Designing a minibinder for a TIGR04076 family protein

A leucine on a helix of the target, a TIGR04076 family protein, lies at the heart of the binding site, surrounded by mostly nonpolar side chains from helices 1 and 3 of a 93-residue minibinder. All structures and effects on binding described here are computed, not measured.

Target sequence: METEKCYDVKITILKKLKVEDIHKDYAKDNIPVICAKGQEGDEYISKNCEMPDKFCAGAWEGLKSKVALLASGGNSPYVKQDGTAIHSCNDGLHPVIYKLERIEA

Starting binder: GDEDIDKEGLKRLIRRILRRLRNAKEEIRENEGNKKRARRIYRTMNRLERRLYVLLRELRNATDEDDQFDLFDKFEDLLDDIMDLFDEARRLQ

Predicted complex (target, then binder):
């Protein structure tokens, strides 16, 4: 059986954004201004390209290919450091910025 | 120098994903379970495999930096579909 390296990938909540003008104009009253899931600095580990325990399923759908790219040894051409990628969730009303880091142990 | 992407690194990654896809095709072809779902998955694997070959050819011919970044983004989108397909294939097992 061929063994190919499949790295773990750490996902960090880097920044929770407010877009108050857009939220005020378009969001229903019950929608929070800041994403309610997790806190900045929270870390999750993706193993075998799978969604980490307790991670937001909606955010995962937007991140999973980026995780797979890093886990397979690829690198983002948009960031300075190999093994790192920066991506957001898909939500325009309370966006979250994530840092993805390949763990090379 | 120019801000070209690592084309050779990306080509190597695409070829790695192609190998995984081909292996998965062989496993699905040998599956005797739900034949209707297995055939659908196999056809999708063929379609994604063709897309990856086209991407490799486009990447070899890409000379413009913006085209190279666009091809990387296209690969990431395709990888999303491939992961969904691998998940579907695993559930058939």
């Amino acid at each position: 059986m061929e063994t190919e390296k499949c790295y773990d990938v750490k996902i960090t909540i880097l920044k929770k954004l407010k877009v108050e003008d857009i939220h005020k104009d378009y969001a229903k009253d019950n929608i929070p201004v800041i994403c309610a899931k997790g806190q900045e600095g929270d870390e999750y580990i993706s193993k075998n390209c799978e969604m980490p325990d307790k991670f937001c399923a909606g955010a995962w759908e937007g991140l999973k290919s980026k995780v797979a790219l890093l886990a397979s040894g690829g690198n983002s051409p948009y960031v300075k450091q190999d093994g790192t990628a920066i991506h957001s969730c898909n939500d325009g009303l309370h966006p979250v910025i994530y840092k993805l880091e390949r763990i090379e142990a | 120098g120019d801000e070209d992407i690592d084309k050779e690194g990306l080509k190597r990654l695409i070829r790695r994903i192609l190998r995984r896809l081909r292996n998965a095709k062989e496993e699905i072809r040998e599956n005797e379970g739900n034949k209707k779902r297995a055939r659908r998955i196999y056809r999708t694997m063929n379609r994604l495999e063709r897309r990856l070959y086209v991407l490799l050819r486009e990447l070899r011919n890409a000379t413009d930096e913006d085209d190279q970044f666009d091809l990387f983004d296209k690969f990431e989108d395709l990888l999303d579909d491939i992961m969904d397909l691998f998940d579907e294939a695993r559930r058939l097992q």

Each trial mutates the current lead, initially this starting binder.

Trial 1. What does Leu13Ala + Met83Val do? Prediction: Affinity rises, and both mutations are kept. On helix 1, Ala13 still meets target Ser72 but no longer reaches target Leu69. On helix 3, Val83 keeps target Lys64 and gives up Ala68. Binder Ile17 now rests against target Ser72, so the smaller side chains may let the helices settle differently.

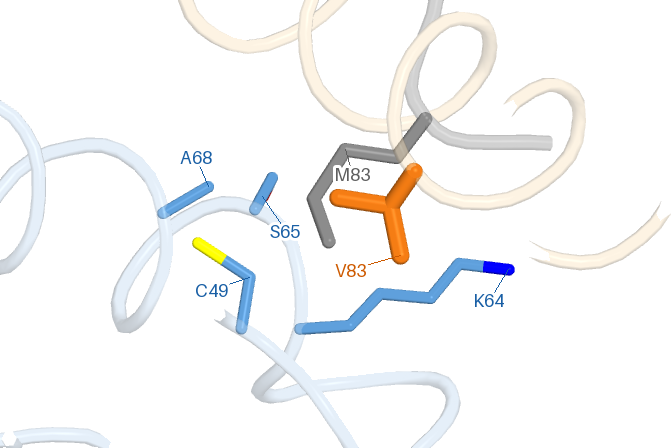
Met83Val beside target Lys64 and Ala68, with the old side chain gray, the new one orange and target residues blue. Dashes in these pictures mark polar contacts in a single prediction; a bond that most other predictions lack is treated as absent in the text.

Trial 2. How does Arg20Met + Phe69Leu fare? Prediction: It is superior by the score and becomes the current lead. Arg20 on helix 1 touches target Cys6, whereas methionine lies against both Cys6 and Glu4. Binder Arg16 also shifts its salt bridge from target Glu2 to Glu4. On helix 3, leucine preserves the phenylalanine's contacts with target Pro77 and Tyr78, whose rings suit a nonpolar partner.

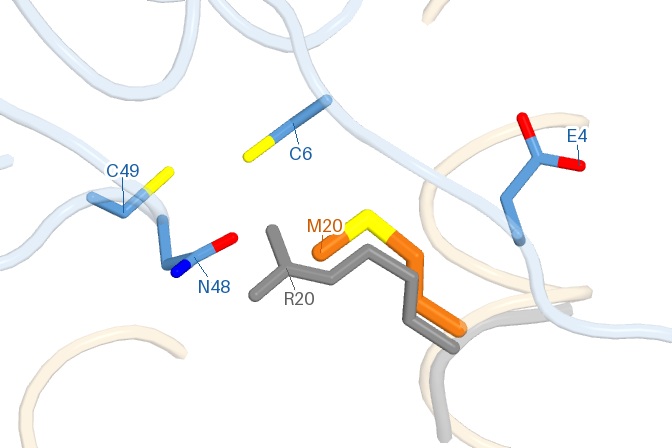
Arg20Met near target Glu4 and Cys6.

Trial 3. What follows from Ile17Val + Arg90Ser? Prediction: Affinity falls. Valine on helix 1 hardly reaches target Ser72, where isoleucine makes steady contact, and serine on helix 3 loses the arginine's salt bridge to target Glu50. Either shortening could be responsible.

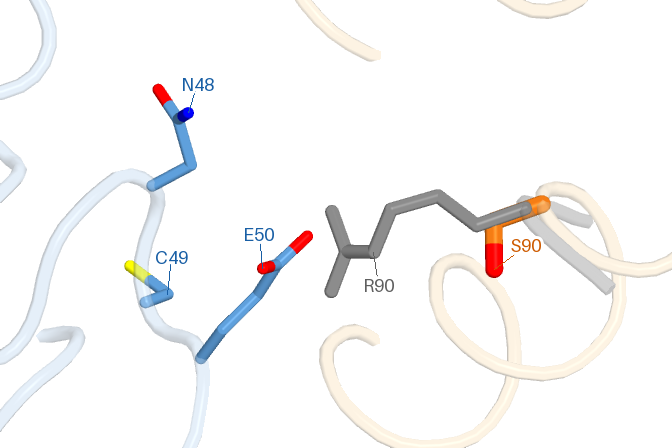
Arg90Ser with target Asn48, Cys49 and Glu50.

Trial 4. What happens with Gly9Asn + Asp80Ala? Prediction: Affinity rises, and the pair joins the current lead. Glycine on helix 1 only brushes a target loop, but asparagine fits against its Gly74 and Asn75 and hydrogen-bonds to the backbone of Gly73 and Asn75. An amide suits exposed backbone, which plausibly explains the gain. Position 80 on helix 3 stays at the fringe, though removing its charge near target Glu61 may also help.

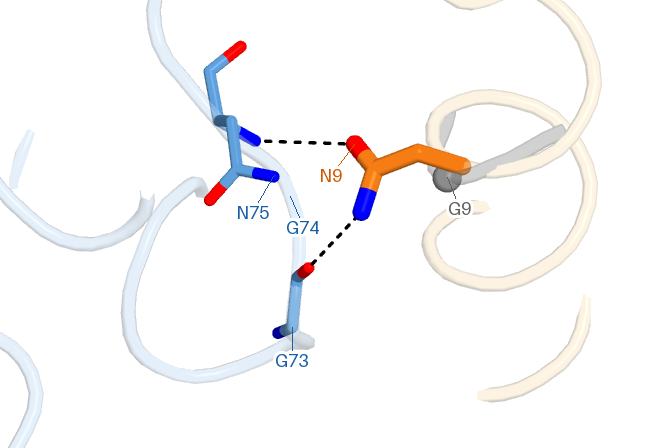
Gly9Asn beside target Gly73, Gly74 and Asn75.

Trial 5. What is the effect of Arg16Ala + Met45Ile? Prediction: Affinity is about unchanged, and the current lead stays. Arg16 on helix 1 forms a salt bridge with target Glu4, touches Tyr7 and hydrogen-bonds to the backbone of Lys5 and Ser72. Alanine merely touches target Ser72, as binder Met20 now does, while position 45 on helix 2 is outside the interface. The contacts leave unclear why the loss costs so little.

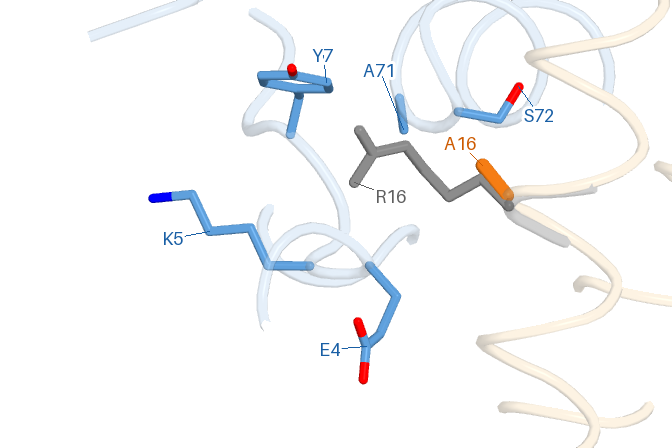
Arg16Ala with target Glu4, Lys5, Tyr7 and Ser72.

Trial 6. How does Arg16Leu + Phe75Ala compare? Prediction: By the score, it is far inferior. Leu16 touches target Ser72 and Gly73 but lacks the arginine's polar bonds. Ala75 on helix 3 loses the ring's contact with target Leu69, and binder Asn9 loses its backbone hydrogen bonds. Since alanine seems tolerated at 16, the missing ring is the likelier cause, although leucine may itself disturb the loop.

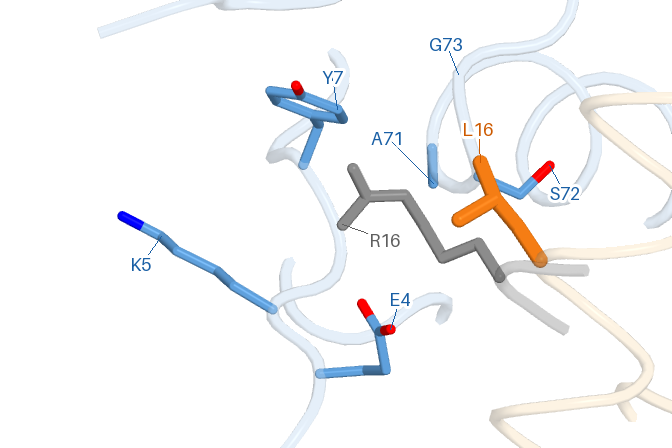
Arg16Leu near target Glu4, Ser72 and Gly73.

Trial 7. What comes of Glu49Met + Asp64Thr? Prediction: The score is essentially level, and neither mutation is adopted. Position 49 on helix 2 and position 64 in a binder loop make no lasting contact with the target, before or after.

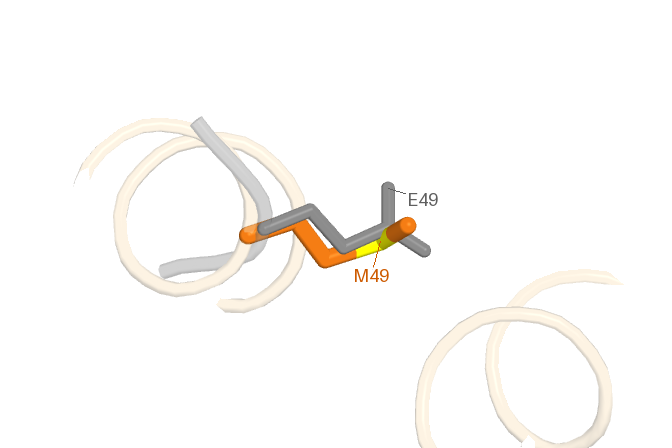
Glu49Met, with no target residue close enough to draw.

Trial 8. And Glu49Met + Tyr53Arg? Prediction: Affinity holds roughly steady, leaving the current lead in place. Both positions are on helix 2 and neither engages the target, which probably explains why changing their charges matters little.

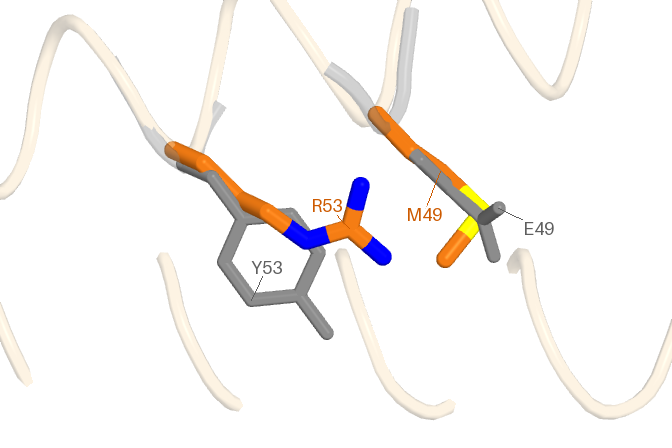
Glu49Met + Tyr53Arg, with no target residue within drawing range.

Trial 9. What does Ala13Lys + Ala80Leu do? Prediction: Affinity falls sharply. Ala13 sits against target Ser72, and Ala80 grazes target Lys64 and Ser65. The variant cannot be placed reliably on the target, so crowding by the longer side chains is only a possible explanation.

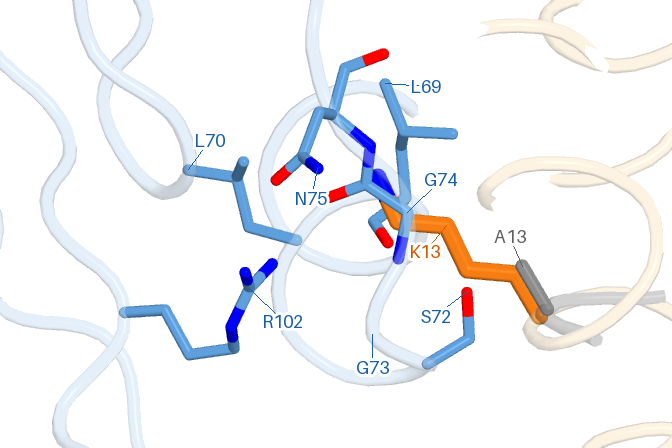
Ala13Lys, laid onto the earlier design's pose, near target Leu69, Ser72 and Gly74.

Trial 10. How does Glu76Val + Ala80Pro fare? Prediction: This pair is far inferior by the score. On helix 3, Val76 trades a salt bridge with target Lys66 for contact with target Leu69. Pro80 meets target Ser65, but proline lacks the backbone hydrogen that a helix uses and may distort it. Binder Val83 also parts from target Lys64.

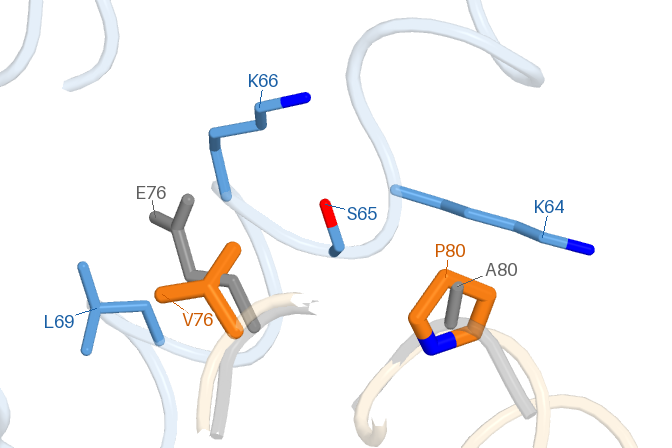
Glu76Val + Ala80Pro with target Lys64, Ser65, Lys66 and Leu69.

Trial 11. What happens with Leu69Ile + Leu79Val in the binder? Prediction: There is a large fall in affinity. Ile69 keeps target Pro77 but loses Tyr78. Leu79 on helix 3 spans target Ser65, Ala68 and Leu69, whereas valine reaches only Ser65. Both replacements branch close to the backbone and probably cover these nonpolar surfaces less well.

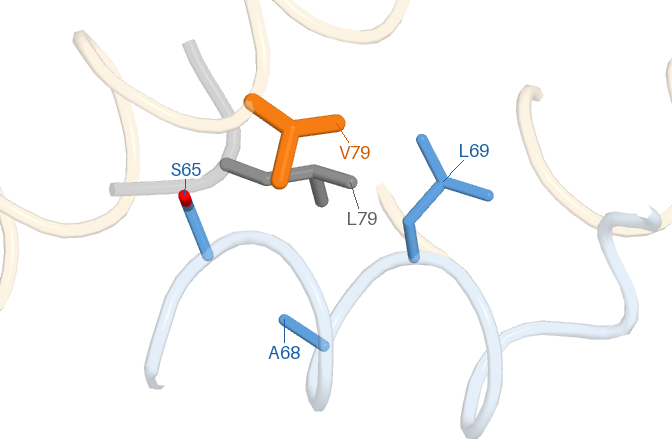
Leu79Val facing target Ser65, Ala68 and Leu69.

Trial 12. What is the effect of Ala13Gly + Leu79Glu? Prediction: Affinity falls steeply. No trustworthy arrangement of the complex emerges, so the new contacts are unknown. Glutamate would bring a charge to target Ala68 and Leu69, which leucine covers, while glycine removes the methyl group facing target Ser72 and may loosen helix 1.

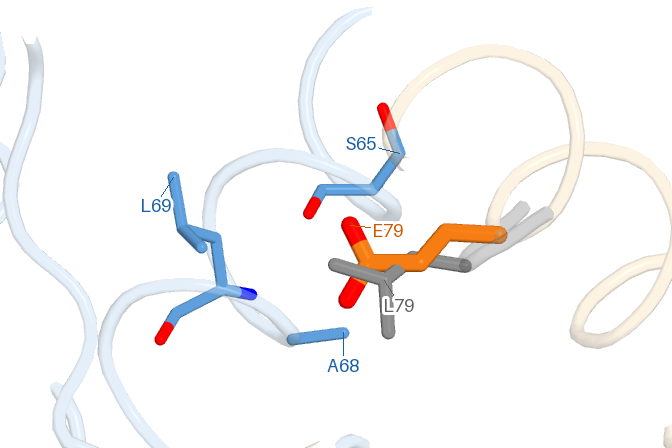
Leu79Glu with target Ser65, Ala68 and Leu69.

Trial 13. How does the binder respond to Leu69Val + Phe72His? Prediction: The variant is inferior by the score. Val69 keeps target Tyr78 but loses Pro77. His72 on helix 3 retains the phenylalanine's contacts with target Leu69 and Pro77 and hydrogen-bonds to the backbone of Asn75. Binder Asn9 loses its own bond to that backbone, so the polar ring may only exchange one interaction for another.

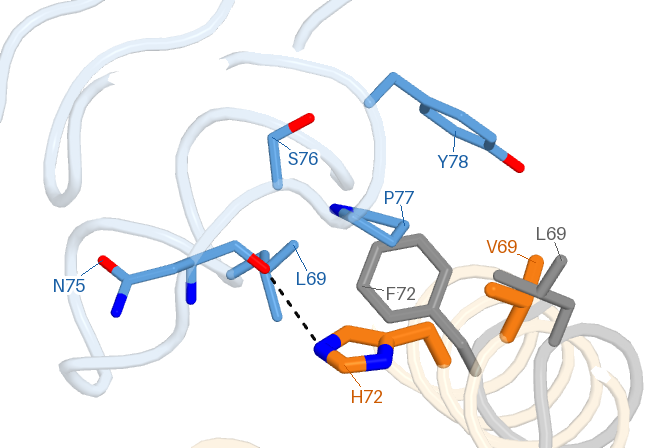
Leu69Val + Phe72His near target Leu69, Asn75, Pro77 and Tyr78.

Trial 14. What follows from Asn9Gln + Leu69Tyr? Prediction: Affinity falls. Glutamine still hydrogen-bonds to target Asn75 but loses the asparagine's bonds to the loop backbone, perhaps because it is too long. Binder Tyr69 meets target Pro77 and Tyr78 as leucine does, though its bulk could also contribute.

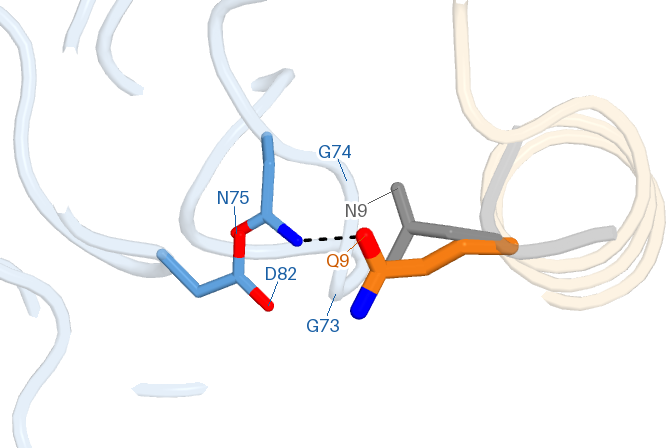
Asn9Gln beside target Gly73, Gly74 and Asn75.

Trial 15. How does Arg16Thr + Asp87Val compare? Prediction: It is comparable by the score and is not carried forward. Thr16 retains only contact with target Ser72, and Val87 on helix 3 loses a marginal contact with target Glu50. Again the arginine's polar bonds appear dispensable, possibly because water competes for them.

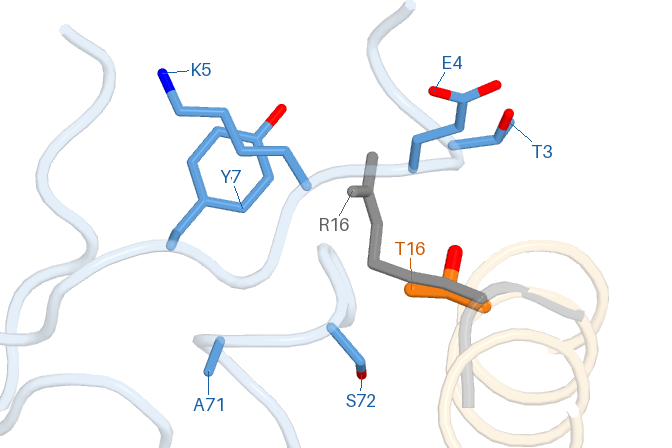
Arg16Thr with target Glu4, Lys5, Tyr7 and Ser72.

Trial 16. What comes of Ala13Arg + Glu76Asp? Prediction: Affinity falls by a wide margin. Arg13 hydrogen-bonds to the backbone of target Ser72 and extends to Gly73 and Gly74. Asp76 keeps the salt bridge to target Lys66 and adds a hydrogen bond to Ser65. Despite these additions, binder Asn9 loses its hold on target Gly74 and Asn75, suggesting that arginine crowds it out.

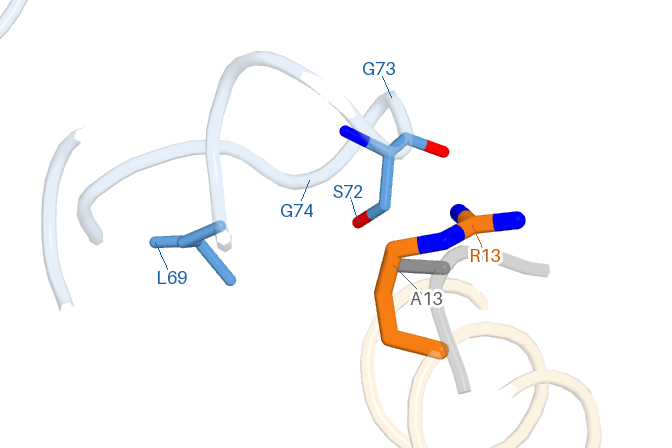
Ala13Arg near target Ser72, Gly73 and Gly74.

Trial 17. What does Glu76Tyr + Asp87Asn do? Prediction: The score marks it as inferior. Tyrosine lies across target Ser65, Lys66 and Leu69 but cannot form the glutamate's salt bridge. Position 87 still only grazes target Glu50, so the lost charge pair is the more likely cause.

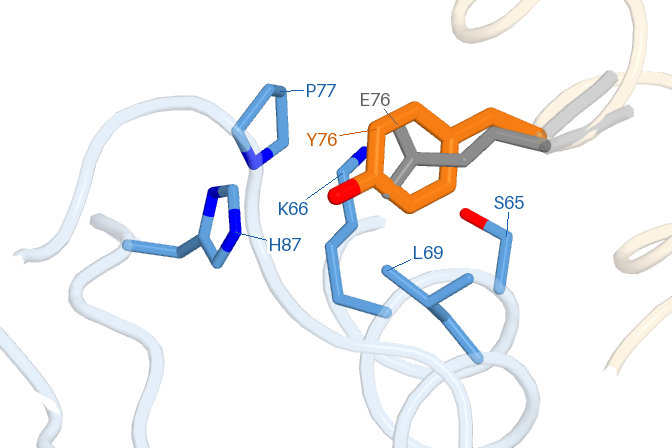
Glu76Tyr facing target Ser65, Lys66 and Leu69.

Trial 18. What happens with Glu76Gln + Val83Thr? Prediction: Affinity falls. Glutamine still touches target Lys66 and hydrogen-bonds to the backbone of Ser65, which may not repay the lost salt bridge. Thr83 stays against target Lys64, but binder Ala13 and Leu79 slip away from target Ser72 and Ser65, respectively.

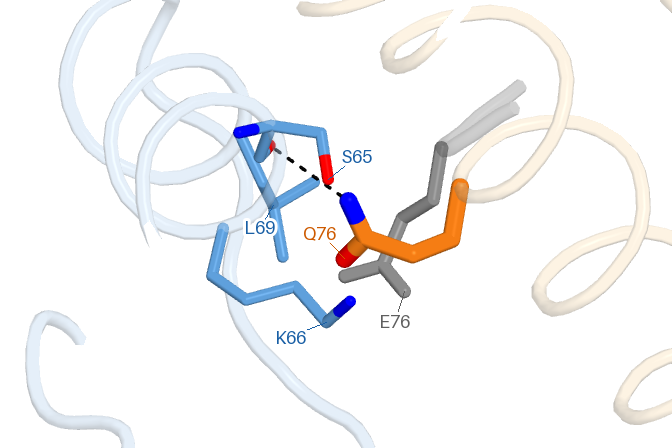
Glu76Gln with target Ser65, Lys66 and Leu69.

The best design is that of trial 4, far superior to the start by the score and with a confidently predicted interface. It carries Gly9Asn + Leu13Ala + Arg20Met + Phe69Leu + Asp80Ala + Met83Val.

Final binder: GDEDIDKENLKRAIRRILRMLRNAKEEIRENEGNKKRARRIYRTMNRLERRLYVLLRELRNATDEDDQLDLFDKFEDLLADIVDLFDEARRLQ

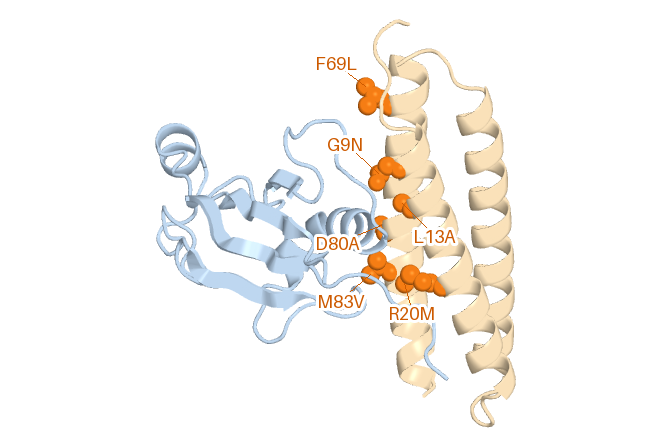
The final complex, with the target pale blue, the binder pale orange and side chains that differ from the start as orange spheres.

What does this target want from a binder? Because mutations come in pairs, individual preferences are inferences. On helix 3, the predictions favor nonpolar Phe72, Phe75 and Leu79 around target Leu69, and leucine at binder position 69 against target Pro77 and Tyr78. They also favor Glu76 opposite target Lys66, and possibly Arg90 opposite target Glu50. On helix 1, they favor asparagine at 9 to bond with the target's loop backbone, a small alanine at 13 and isoleucine at 17 beside target Ser72, and methionine at 20. Binder position 16 accepts alanine or threonine, and the tested helix 2 positions matter little. The predictions argue against long charged side chains at 13, proline at 80, a neutral residue at 76, and shorter or polar replacements in the nonpolar cluster.